Researcher: The target is a DUF4259 domain-containing protein from Cytophagales: MASSDKYTLETAPAERWLDEWRGLGNIGFVEGTLDELLSSTHPDARLCQEALAAAEIVAAANGKPSDGLEEEFLKKTDRFDEDDVEELLDKASSAIDIIMEDSELRDRWASRPDAEDWVAALRDLQNRLK

The starting nanobody, numbered sequentially, is: QVQLVESGGGSVQAGGSLRLSCAASGSFSNSHFKGWYRQAPGKQRELVAAIFSSGTAVYADFVKGRFTISRDNAKNTVYLQMNSLKPEDTAVYYCKAYDSYSLGGRYSGPYWGQGTQVTVSS

In silico complex, binder last:
Amino acid sequence: MASSDKYTLETAPAERWLDEWRGLGNIGFVEGTLDELLSSTHPDARLCQEALAAAEIVAAANGKPSDGLEEEFLKKTDRFDEDDVEELLDKASSAIDIIMEDSELRDRWASRPDAEDWVAALRDLQNRLK
Amino acid sequence: QVQLVESGGGSVQAGGSLRLSCAASGSFSNSHFKGWYRQAPGKQRELVAAIFSSGTAVYADFVKGRFTISRDNAKNTVYLQMNSLKPEDTAVYYCKAYDSYSLGGRYSGPYWGQGTQVTVSS
Repeated sequence: MASSDKYTLETAPAERWLDEWRGLGNIGFVEGTLDELLSSTHPDARLCQEALAAAEIVAAANGKPSDGLEEEFLKKTDRFDEDDVEELLDKASSAIDIIMEDSELRDRWASRPDAEDWVAALRDLQNRLK
Repeated sequence: QVQLVESGGGSVQAGGSLRLSCAASGSFSNSHFKGWYRQAPGKQRELVAAIFSSGTAVYADFVKGRFTISRDNAKNTVYLQMNSLKPEDTAVYYCKAYDSYSLGGRYSGPYWGQGTQVTVSS
């Protein structure tokens, strides 16, 4: 896996979220996860990591998947309506802003020596949502 | 600590209906409920229906419009209305929730109920 995937796709909450989404494949689960993040005050690390996985699915639907995203998940995005994907781009980008600025996940990373790698991974994901 | 108690399971003939309930005790809000899962013997637990804090509901493909998830905030309870039941719906049904309180860094969960058996006979 590429090193950036460990920050957005290879965390335990993200892996569990992807396993659950594997059985659904619908855009509603992606949107619901992002909406829950956006409505949260100081979201906890679990929700942040689930939302980052959801944002990776949106980026994939936008034609800009992470290299490490399994083909099975990428194929599920083919069913998404283009107009719905466009709406989710803004939601996903806004969720990443909150995660980086005011979240339990940000608090955990702020004191780590590799915090810059985490920020860079989230910035890369956010760029893929443009 | 939070406890989830499922009820409403039982035996029913194919085509019948059941309504499952999941009541939470403690200082939960209904925004903590994630949804309903099921596990048939020898199979992995699978998501049946999820409900988000917004009220948005999503369903597994096998549901095909037969089930409806809902919640009653006043009763701290989430429901799964199951109609047109089929023998393949036979499983133990679980609800799942998180404690979404994150202030102070203590996150508890996921919480699972003990499960309620649903048996659908042909």

Modeller: All structures and outcomes here are computed predictions, untested by experiment.

Researcher: The first trial makes F52L and G105L in the binder. F52 lies against target F29, G32 and T33, while G105 grazes target E104. What happens?

Modeller: Predicted affinity falls sharply, and no reliable binding pose emerges. Leucine may cover that patch less well than a flat ring, though either swap could be responsible.

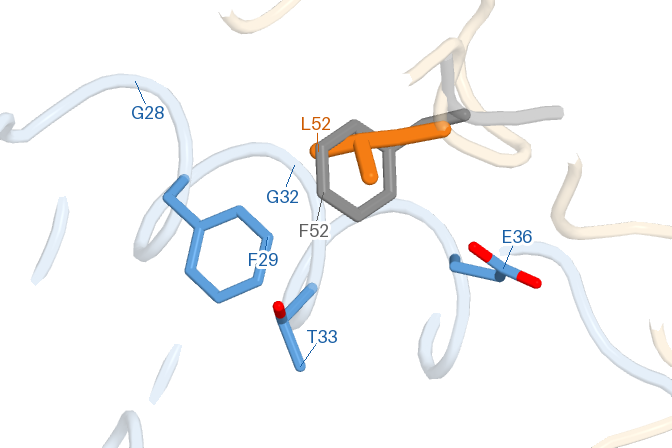
F52L overlaid on the earlier pose near target F29, G32 and T33, with the old side chain gray, the new orange and target residues blue. These views use one predicted model apiece and draw its polar contacts as dashes; a bond that most other predictions lack is treated as absent in the text.

Researcher: Back on the starting design, what about V58H with S102Y? V58 touches target G28 and F29; S102 has no stable partner.

Modeller: The pair is predicted to be deleterious. The binder's placement becomes uncertain, perhaps because polar histidine suits that nonpolar contact poorly.

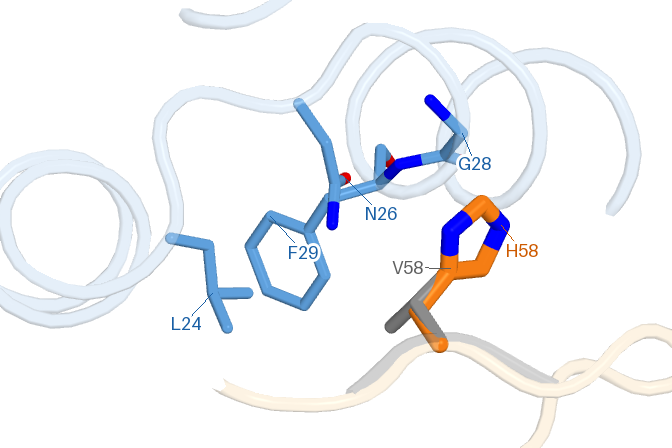
V58H overlaid on the earlier pose near target G28 and F29.

Researcher: And P110E, in CDR3, where proline makes no lasting contact?

Modeller: This is expected to be a stronger binder and becomes the running best. The pose shifts, and E110 forms a salt bridge with target R16, which probably outweighs binder K96 approaching that same positive charge.

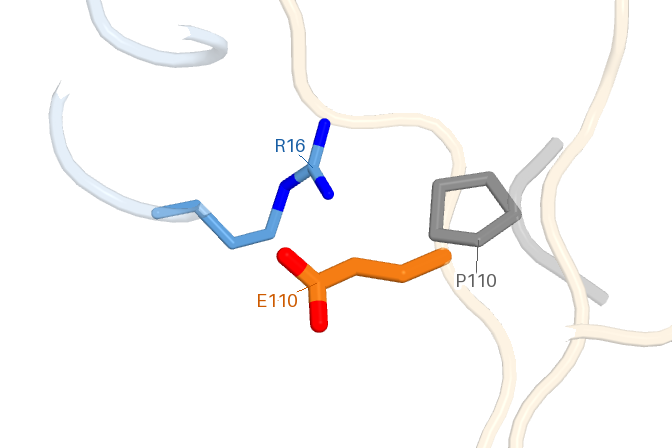
P110E with target R16.

Researcher: What does F52R do, replacing the CDR2 ring that meets target F29, G32 and T33?

Modeller: It is predicted to be strongly deleterious, leaving no dependable pose. As a lone swap, it suggests this patch prefers a hydrophobic ring to a flexible, charged chain.

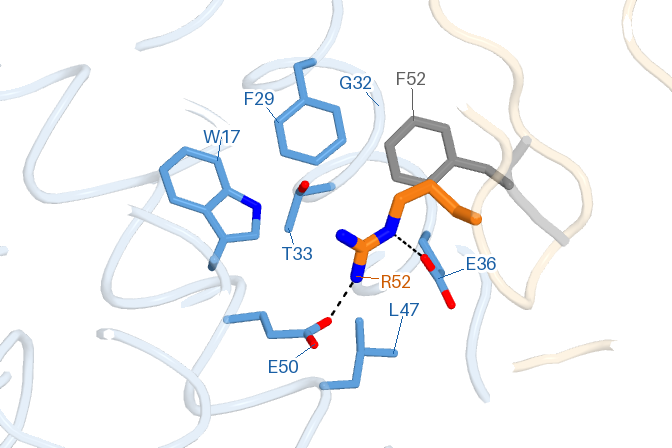
F52R with target F29, G32, T33 and E36.

Researcher: Suppose that ring changes through F52Y, alongside Y98N, whose tyrosine rests against target R46?

Modeller: Expected affinity drops steeply, and the new contacts are unclear. The added hydroxyl may fit poorly, asparagine may lose the packing against R46, or both.

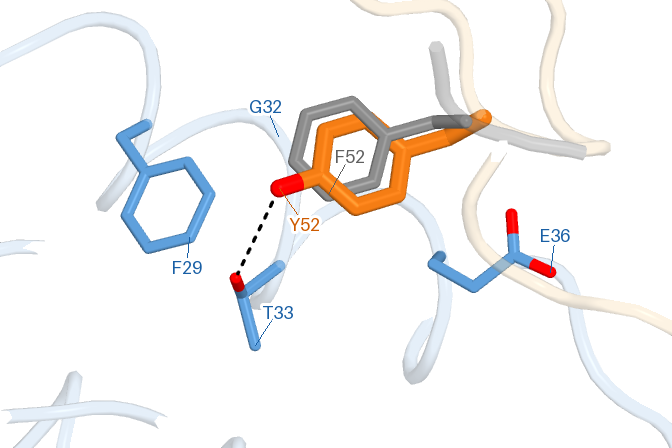
F52Y with target F29, G32, T33 and E36.

Researcher: Next come L103W and R106K in CDR3. L103 packs against target R108 and hydrogen-bonds to it through the backbone; R106 has no regular partner.

Modeller: They are predicted to be neutral, so neither is kept. W103 only brushes target E104, K106 stays free, and binder K96 no longer sits close to target R16. The R108 contact seems dispensable.

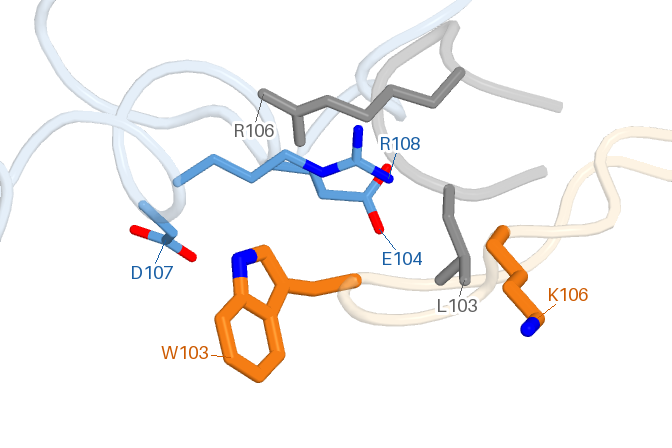
L103W and R106K near target E104, D107 and R108, with the old binder overlaid on the new pose.

Researcher: How about F52M with S53D? F52 covers the target's F29 patch, and S53 hydrogen-bonds to target E36 through backbone and side chain.

Modeller: A much weaker binder is expected, with no trustworthy pose. Plausibly the ring is missed and aspartate repels E36, but the effects aren't separated.

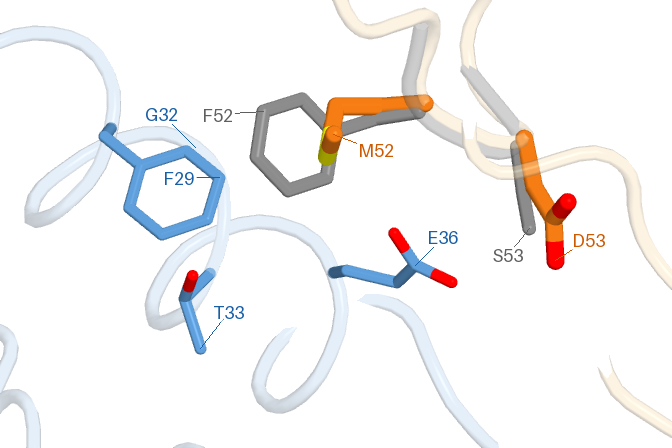
F52M and S53D overlaid on the earlier pose near target F29, G32, T33 and E36.

Researcher: S53Q changes that same partner of target E36, together with Y59H, where the backbone bonds to target N26. The result?

Modeller: Predicted affinity rises, and both join the running best. In a shifted pose, Q53 hydrogen-bonds to E36 and packs against it, while H59 only skims target L24 and N26. Binder L47 gains contact with target E20, and binder K96 is no longer near target R16. Glutamine's longer reach may help, though neither swap is isolated.

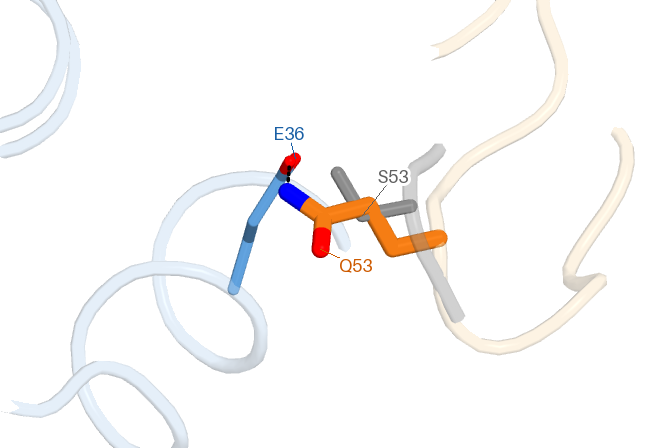
S53Q with target E36.

Researcher: What of S102G, at a CDR3 serine with no persistent contact?

Modeller: Predicted affinity is about unchanged, so serine stays. Glycine just grazes target D44, apparently too lightly to matter.

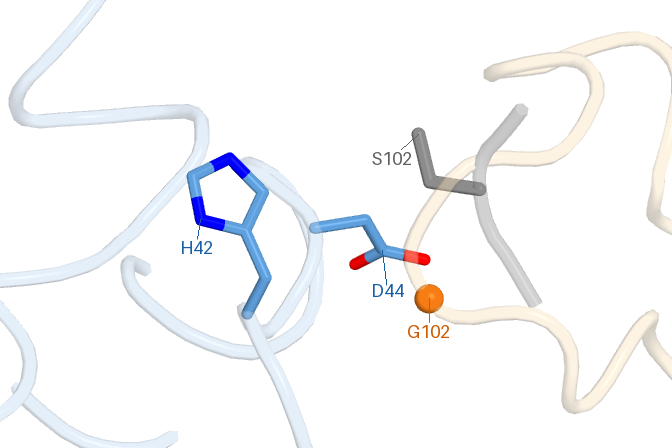
S102G near target H42 and D44, with the old binder overlaid on the new pose.

Researcher: And F52N with Q53K? F52 now contacts target F29 and G32, and Q53 holds target E36.

Modeller: Together they are predicted to be highly deleterious, and the binder cannot be placed reliably. Lysine could in principle pair with E36, but any benefit seems too small to offset losing the ring.

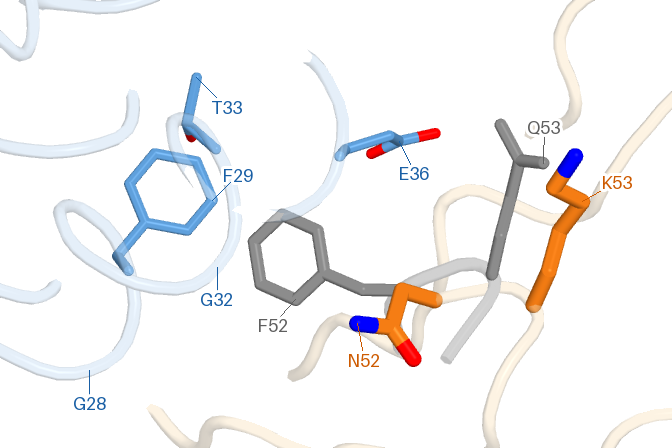
F52N and Q53K overlaid on the earlier pose near target F29, G32 and E36.

Researcher: Another trial pairs F52Y, at that same contact, with S100A, whose serine brushes target D44.

Modeller: Modelled affinity falls a long way, without a clear pose. Both tyrosine variants fare badly, suggesting the hydroxyl is unwelcome, although each carries a second swap.

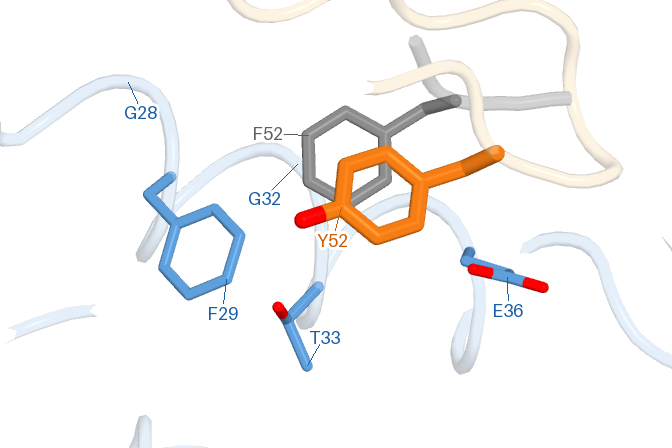
F52Y with target G28, F29, G32, T33 and E36.

Researcher: What about A50L and S108Y? A50 sits against target F29, and S108 lightly touches target D44.

Modeller: This is expected to be a weaker binder, so the running best stands. L50 still meets F29 and Y108 reaches target R46, but the pose shifts. Binder F52 gains target T33, while binder K34 and L47 lose F29. The bulkier leucine may be crowding them out.

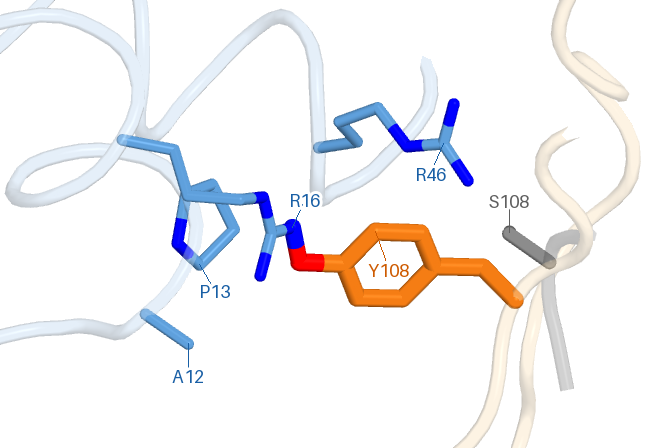
S108Y near target R16 and R46, with the old binder overlaid on the new pose.

Researcher: Then H59V and E110D? H59 skims target L24 and N26, and E110 has its salt bridge to target R16.

Modeller: The prediction is neutral, and neither carries forward. V59 makes a backbone hydrogen bond to N26, while the shorter D110 loses the bridge and grazes target R46. Gain and loss may cancel.

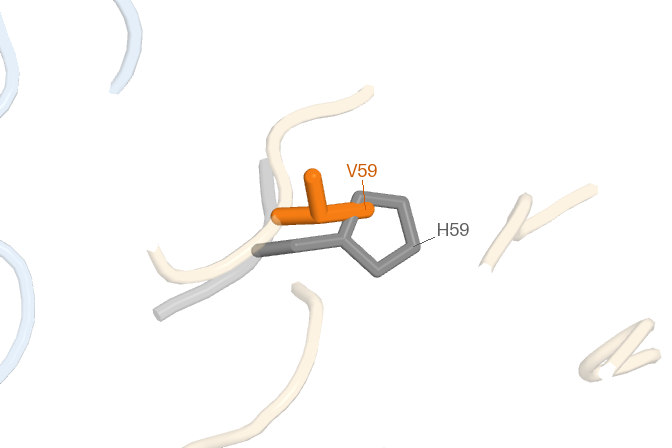
H59V, with no target residue close enough to draw.

Researcher: How do T56I in CDR2 and L103P in CDR3 fare? Neither old residue has a consistent contact in the running best.

Modeller: They are predicted to be beneficial, and both are kept. I56 packs against target G28 and E31, P103 remains unengaged, and binder K34 loses target F29. Isoleucine's added nonpolar contact is the likelier cause, though proline could stiffen its loop.

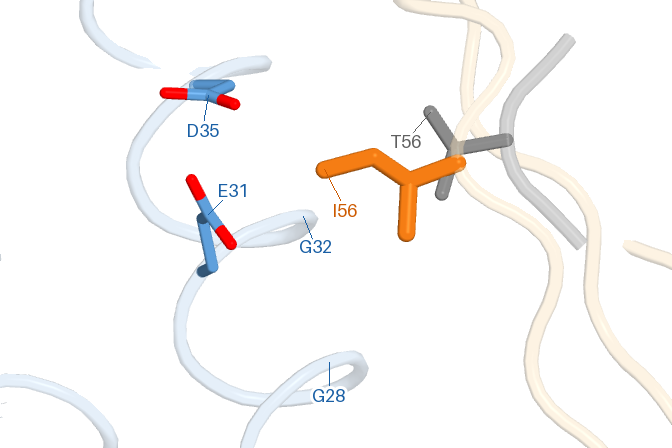
T56I with target G28, E31, G32 and D35.

Researcher: And K34N with F52W? K34, in CDR1, now forms a salt bridge with target E20, while F52 spans target F29, G32, T33 and E36.

Modeller: Predicted affinity falls greatly, so both are dropped. The pose shifts and N34 has no lasting contact. W52 loses T33 but keeps the other packing and hydrogen-bonds to E36 and the G32 backbone. Binder L47 loses E20, and binder Q53 loses its packing and backbone bond to E36. The missing bridge and the larger ring's disturbance probably outweigh the new bonds.

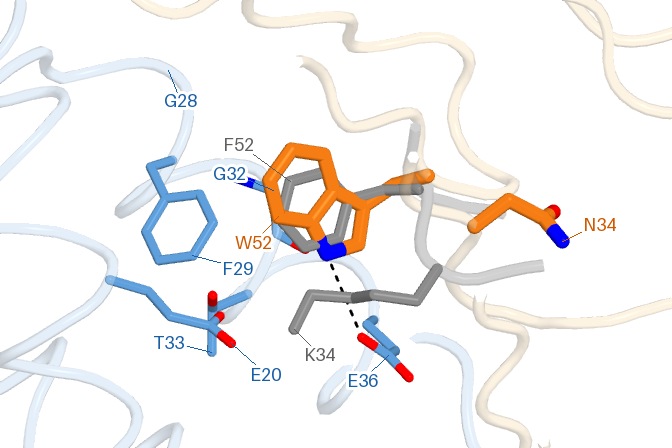
F52W and K34N with target E20, F29, G32 and E36.

Researcher: Which design is best overall?

Modeller: The one carrying S53Q, T56I, Y59H, L103P and P110E: QVQLVESGGGSVQAGGSLRLSCAASGSFSNSHFKGWYRQAPGKQRELVAAIFQSGIAVHADFVKGRFTISRDNAKNTVYLQMNSLKPEDTAVYYCKAYDSYSPGGRYSGEYWGQGTQVTVSS

It is expected to bind far more strongly than the start, with moderate confidence in its modelled interface.

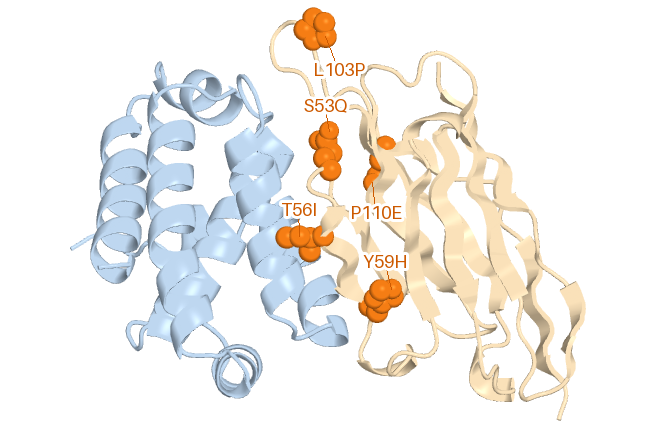
The final complex, with the target pale blue, the binder pale orange and side chains that differ from the start as orange spheres.

Researcher: So what does this target want from a binder?

Modeller: The predictions favor nonpolar cover for the target's helical stretch from G28 to T33, supplied by binder F52, I56, V58 and L47, with alanine kept at 50. They also favor a neutral hydrogen-bonding residue, here glutamine, at 53 beside target E36. Binder K34 and Y37 give target E20 a positive charge and a hydrogen bond, binder Y98 and Y107 lie against target R46, and binder D61 pairs with target R79. Glutamate at 110 helps when introduced, although its bridge to target R16 is not evident in the final model.

The predictions chiefly disfavor replacing F52: every variant doing so fares far worse, though only arginine is tried alone. Charge at 53, bulk at 50, histidine at 58 and losing K34 or Y98 also look risky, but those cautions rest on paired swaps.